Substitutions in a nanobody directed at a GCN5 family N-acetyltransferase

The starting design is a nanobody that sits against a largely helical surface of its target, a GCN5 family N-acetyltransferase from Methylobacterium indicum. All structures and effects on binding are computed estimates that have yet to be tested by experiment. Numbering is sequential along each chain, with no antibody scheme applied.

Target: MMTGFHLPLPDGDDRRPDPPDGDRLARLRFISAQARERYRSVPGLAGVADSPPLTEARFAACRVQVAVDDASGEIVGFAATRLLDGLLFLDNISVEAGASGRGIGTALLDRVRAWAARLNAPAITLTTFREPAWNGPWFRRHGFRPMPLDRIGPGLRAVMDR

Starting design: QVQLQESGGGLVQPGGSLRLSCIASGRTSGLGLMGWFRQVPGKERTFVSGISLGSGSAYYVNSVKGRFTISRDRAKNTVYLQMNSLKPEDTAVYYCAAIDDERSMLYWGQGTQVTVSS

The binder's Leu33, Phe37, Phe47, Ala97, Ile99 and Leu106 surround target Phe30. Binder Tyr59 in CDR2 lies against target Asp23, Arg24 and Arg27, while framework Val61 and Asn62 meet the target loop around Glu74. From CDR3, Asp101 forms a salt bridge with target Arg29, and Ser104 and Met105 reach the target loop from Asp50 to Pro52. Each step alters the working design, the best found up to that point, and is compared with it.

The first step changes Leu33 to Tyr in CDR1, where the leucine touches target Ala26 and Phe30, and Asp101 to Glu, at the salt bridge with target Arg29. The variant is predicted to bind less tightly than the working design. Tyr33 adds contacts with target Leu25 and Arg29 and a hydrogen bond to Glu56, and Glu101 keeps the bridge. These contacts do not explain the loss, which could come from either substitution.

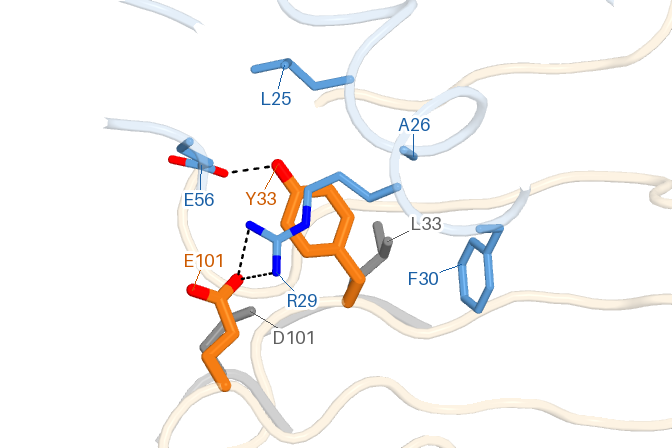
Leu33 to Tyr and Asp101 to Glu near target Arg29, Phe30 and Glu56, with old side chains gray, new ones orange and target residues blue. These views use one predicted model apiece and draw its polar contacts as dashes; the text counts only contacts that most of the models share.

The next step changes Met34 to Val, at a CDR1 position that grazes target Phe30, and Asp101, the partner of target Arg29, to Tyr. Of the two designs, the working design is by far the better predicted binder. The variant cannot be placed reliably on the target. Tyrosine lacks the charge for a salt bridge, a plausible cause, although Val34 may also contribute.

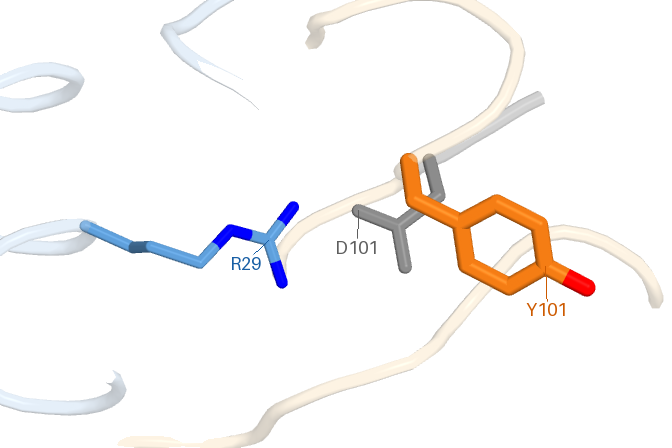
Asp101 to Tyr beside target Arg29, with the variant laid onto the earlier design's pose.

Tyr59 to Gly is then paired with Leu106 to Asp. The tyrosine covers target Asp23, Arg24 and Arg27, and the CDR3 leucine touches target Phe30, Ala33 and Glu37. The expected effect is to weaken binding greatly, and no dependable pose emerges. Either could be responsible, since glycine removes a broad contact surface and aspartate brings negative charge to a partly nonpolar patch beside Glu37.

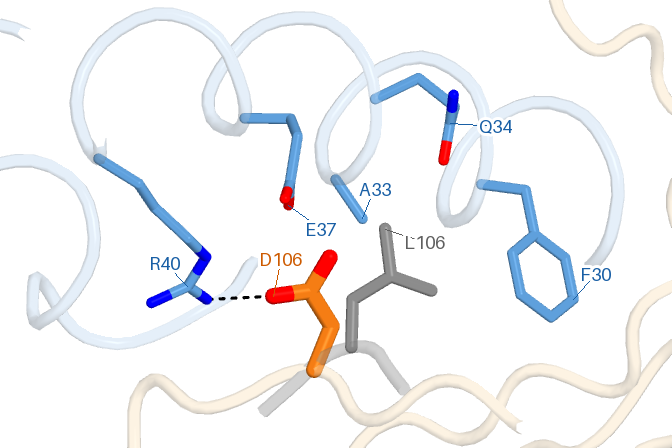
Leu106 to Asp near target Phe30, Ala33 and Glu37.

Another step combines Gly35 to Tyr, at the edge of target Phe30, with Met105 to His, where the methionine rests against target Asp50. Against the working design, the computed outcome is strongly negative for binding. The variant's position is uncertain. An aromatic ring may not fit where CDR1 had no side chain, but its effect cannot be separated from that of His105.

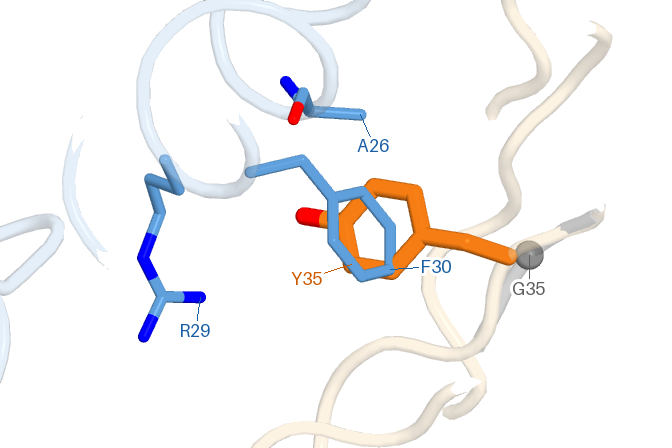
Gly35 to Tyr near target Ala26, Arg29 and Phe30, with the variant laid onto the earlier design's pose.

Leu33 to Tyr, beside target Ala26 and Phe30, is next combined with Tyr59 to Met, over target Asp23, Arg24 and Arg27. The variant is predicted to bind far less tightly than the working design and finds no well-defined placement. Tyr33 allowed a defined complex earlier, so suspicion falls on Met59, whose flexible chain may be a poor replacement for a flat ring.

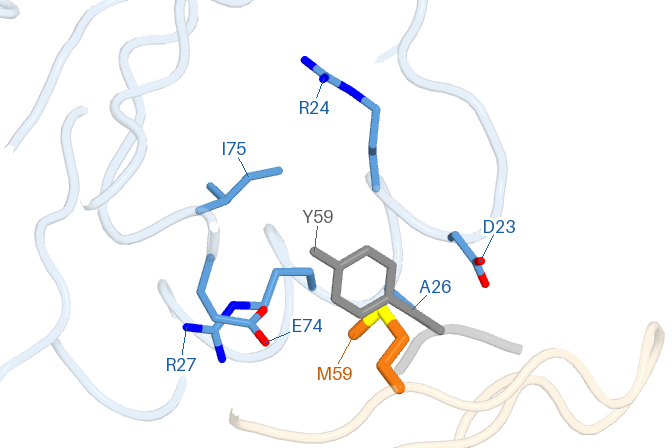
Tyr59 to Met near target Asp23, Arg24 and Arg27.

The following step makes a single substitution, Gly35 to Ser, at the residue that only brushes target Phe30. The working design is much the better binder in the modeled comparison, and the variant has no trustworthy pose. Because even a small side chain has this effect, glycine probably leaves room for Phe30 or for the binder residues around it.

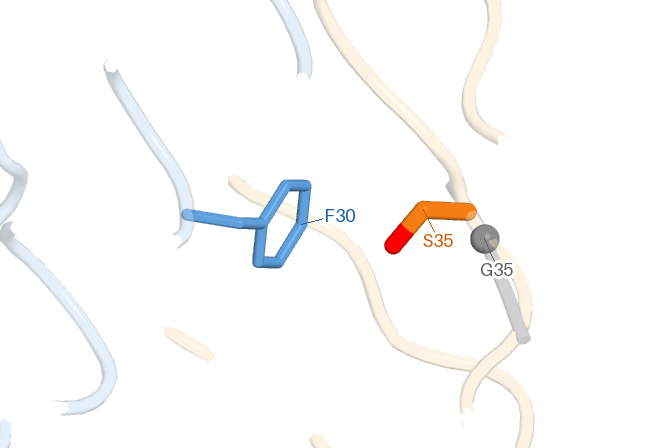
Gly35 to Ser beside target Phe30.

Ser104 to Phe enlarges a CDR3 residue that touches target Ser51 and Pro52. The substitution leaves predicted binding about as it is, and the working design is retained. Phenylalanine meets the same target residues, which suggests an open site that accepts bulk without rewarding it.

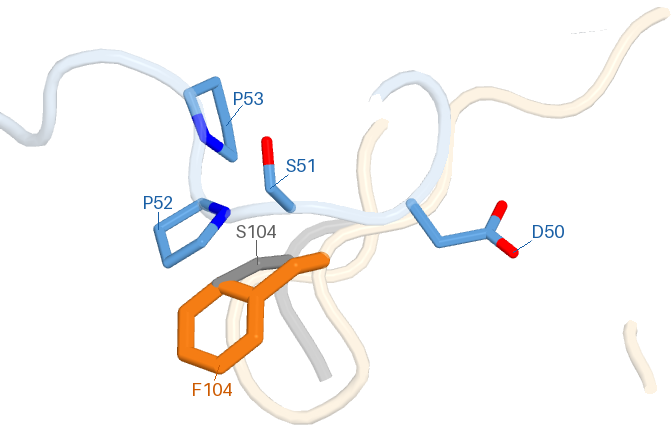
Ser104 to Phe beside the target loop from Asp50 to Pro53.

Gly50 to Pro in CDR2 is tested with Arg103 to Lys in CDR3. The glycine lightly touches target Ala26 and Phe30, and the arginine just reaches target Asp50. The computed result is sharply negative for binding, with the variant's orientation unresolved. Lysine preserves the charge, whereas proline restricts the backbone and adds bulk near Phe30, making it the likelier cause.

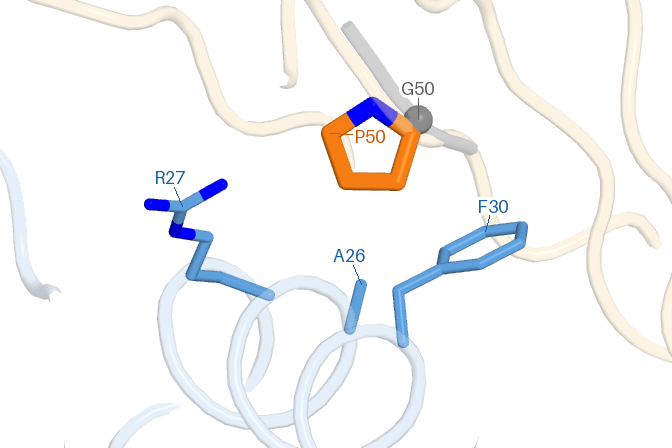
Gly50 to Pro near target Ala26, Arg27 and Phe30.

Tyr59 to Ile, made alone, replaces the ring that spans target Asp23, Arg24 and Arg27. The modeled variant binds less tightly than the working design. Isoleucine keeps only the Asp23 contact, and new hydrogen bonds from binder Asn62 to target Glu74 and binder Trp108 to target Glu37 do not compensate. An aromatic face can lie along arginine side chains, which a shorter, branched residue apparently cannot reach.

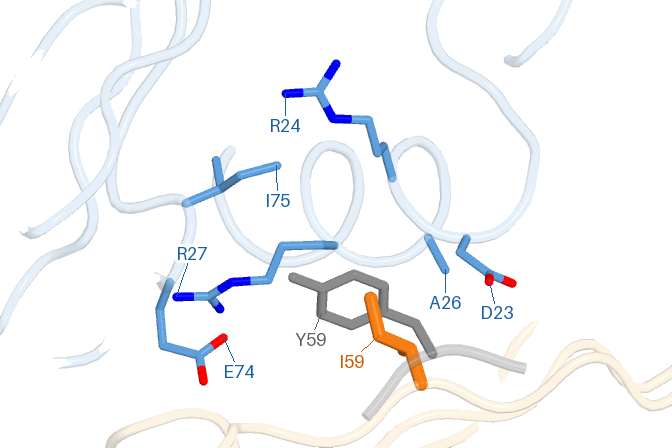
Tyr59 to Ile near target Asp23, Arg24 and Arg27.

The next substitution is Ser104 to Met, again at the contact with target Ser51 and Pro52. Neither design is clearly the better predicted binder, so the working design stands. Methionine touches only Pro52, while binder Leu106 gains a backbone hydrogen bond with target Asp50 and binder Trp108 bonds to target Glu37. These gains may be too small to matter, or may just offset the lost contact.

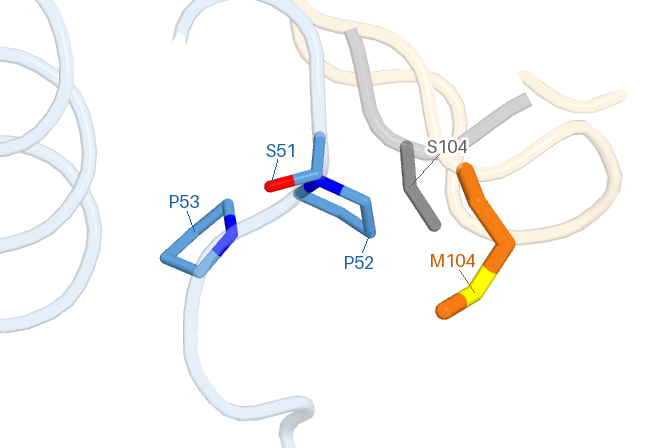
Ser104 to Met beside target Ser51, Pro52 and Pro53.

Tyr59 to Leu, facing target Asp23, Arg24 and Arg27, is combined with Ser104 to Thr, facing target Ser51 and Pro52. The pair is expected to weaken binding severely, and the variant does not settle into a credible pose. Position 104 has tolerated larger changes, so loss of the tyrosine is the more probable cause, though it is unclear why this variant fares worse than Ile59.

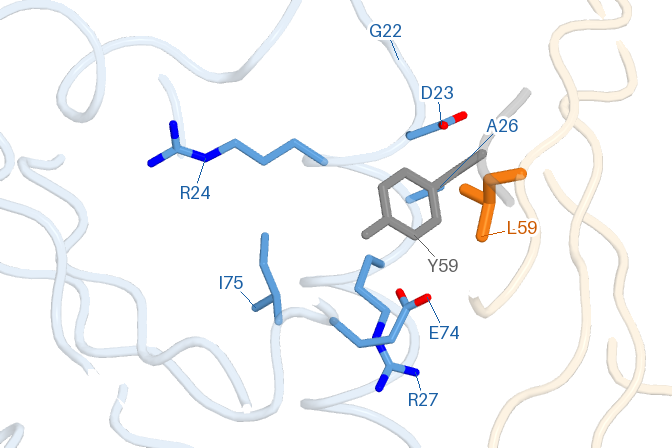
Tyr59 to Leu near target Asp23, Arg24 and Arg27.

Ser104 to Val puts a branched, nonpolar residue where serine meets target Ser51 and Pro52. The computed outcome is essentially flat for binding, and serine stays. Valine keeps the Pro52 contact. Binder Leu33 now reaches target Arg29, binder Ile99 reaches Pro52, and binder Leu106 forms a backbone hydrogen bond with target Asp50. The side chain at 104 again appears to contribute little.

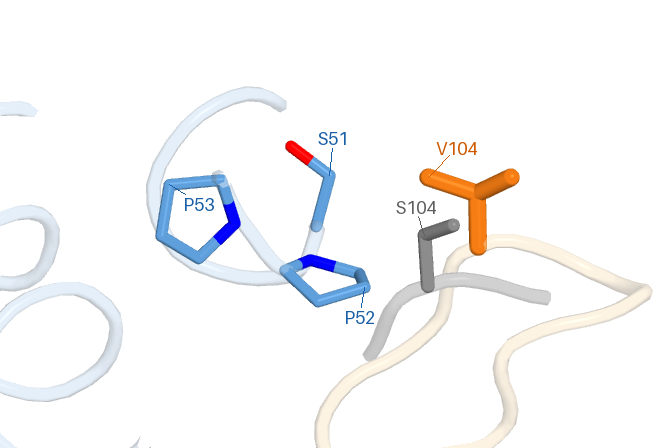
Ser104 to Val beside target Ser51, Pro52 and Pro53.

Met34 to Arg, on the fringe of target Phe30, accompanies Tyr59 to Asn, at the contact with target Asp23, Arg24 and Arg27. The variant is predicted to bind much less tightly than the working design, and its placement is unreliable. Asparagine lacks the ring's broad surface, and arginine may disturb a position that usually points into the nanobody core. Their effects are not separable.

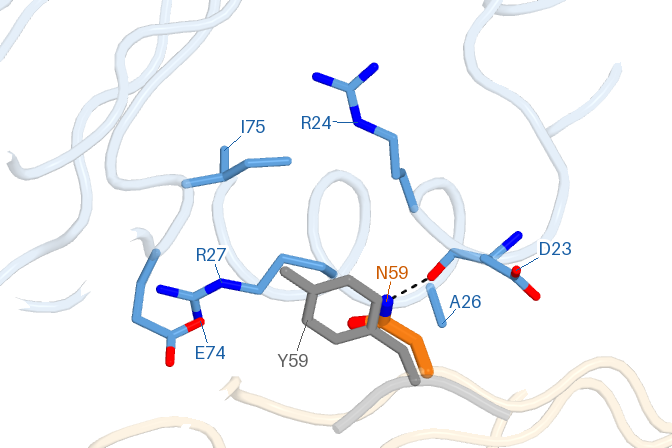
Tyr59 to Asn near target Asp23, Arg24 and Arg27.

Leu33 to Asp introduces a charge where the leucine touches target Ala26 and Phe30. Of the two designs, the variant is the better predicted binder, and it becomes the working design. Aspartate gives up Ala26, stays against Phe30 and forms a salt bridge with target Arg29. Charge pairing probably explains the gain, as leucine and tyrosine offer the arginine no opposite charge.

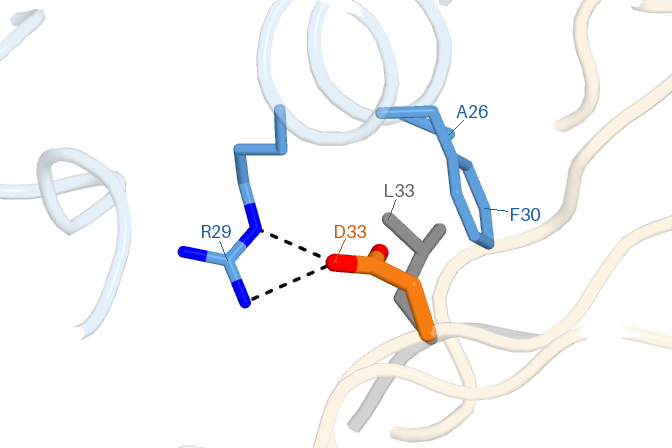
Leu33 to Asp near target Ala26, Arg29 and Phe30.

With Asp33 in place, the next step changes Gly35 to Ile, close to target Phe30, and Asp101 to Tyr, at its salt bridge with target Arg29. The predicted effect is a large weakening of binding, with no convincing pose. This agrees with the earlier Gly35 and Tyr101 variants, and crowding at Phe30, the missing charge or both could account for it.

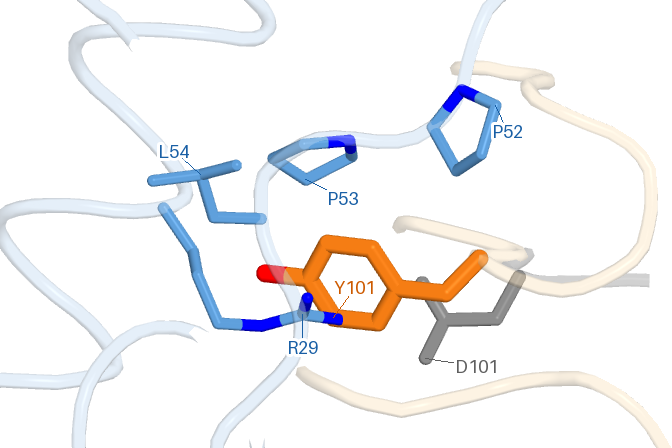
Asp101 to Tyr near target Arg29, Pro52 and Pro53, with the variant laid onto the earlier design's pose.

Leu106 to Tyr replaces a residue that, in the working design, touches target Phe30, Ala33, Gln34 and Glu37. The computed outcome is strongly negative for binding. Tyrosine keeps Phe30 and Ala33 but loses Gln34 and Glu37, and binder Asp33 now lies near the like charge of target Glu56. The larger ring may fit the helix poorly and shift the binder into that repulsion.

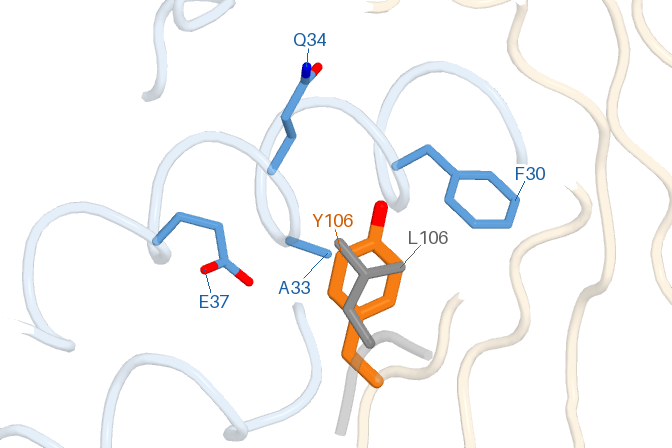
Leu106 to Tyr near target Phe30, Ala33, Gln34 and Glu37.

Ala58 to Val in CDR2 is paired with Ser104 to Gly. In the working design, the alanine grazes target Asp23 and the serine only skims target Asp50. The variant is predicted to bind more tightly and becomes the working design. Val58 remains marginal to Asp23, while Gly104 forms a backbone hydrogen bond with target Ser51. Glycine's flexibility may allow a closer approach than the other residues tried there, but neither substitution is tested alone, so the gain belongs to the pair.

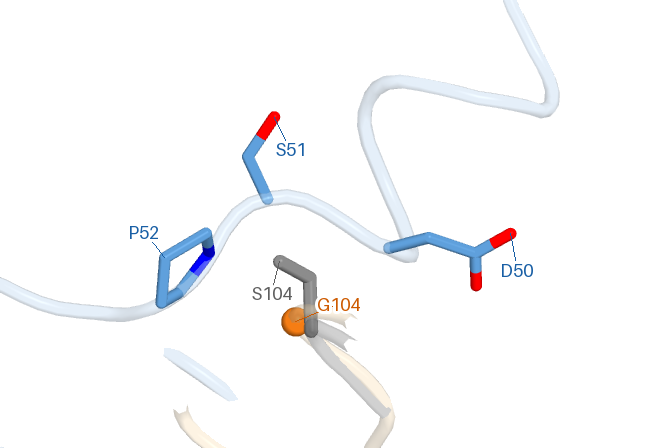
Ser104 to Gly beside target Asp50, Ser51 and Pro52.

This variant is the best overall, carrying Leu33 to Asp, Ala58 to Val and Ser104 to Gly. It is predicted to bind far better than the starting design, and its interface is modeled with confidence.

Final design: QVQLQESGGGLVQPGGSLRLSCIASGRTSGLGDMGWFRQVPGKERTFVSGISLGSGSVYYVNSVKGRFTISRDRAKNTVYLQMNSLKPEDTAVYYCAAIDDERGMLYWGQGTQVTVSS

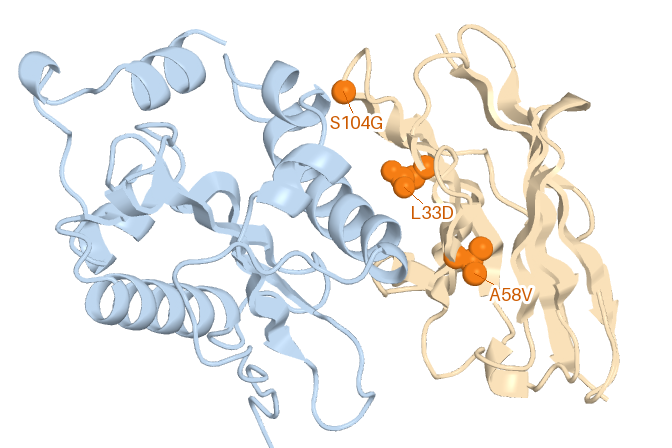
The whole final complex, with the target pale blue, the binder pale orange and side chains that differ from the start shown as orange spheres.

For this target, the predictions favor a close, mostly nonpolar enclosure of Phe30, supplied by binder Phe37, Phe47, Ala97, Ile99 and Leu106. They favor negative charge facing target Arg29, from binder Asp33 and Asp101, and tyrosine at binder position 59 across target Asp23, Arg24 and Arg27. Binder Asn62 and Trp108 add hydrogen bonds to target Glu74 and Glu37, though neither position is varied. Binder position 104 tolerates several side chains, and the best design has glycine there, bonded to the target backbone, together with Val58.

The predictions argue against adding a side chain at binder position 35, replacing Tyr59 or enlarging Leu106 to tyrosine. Replacing binder Met34, or introducing Pro50, Tyr101 or Asp106, also appears unfavorable, although that evidence comes only from paired substitutions. Extra contacts alone do not reliably improve predicted binding, and the clearest single gain comes from matching a charge on the target.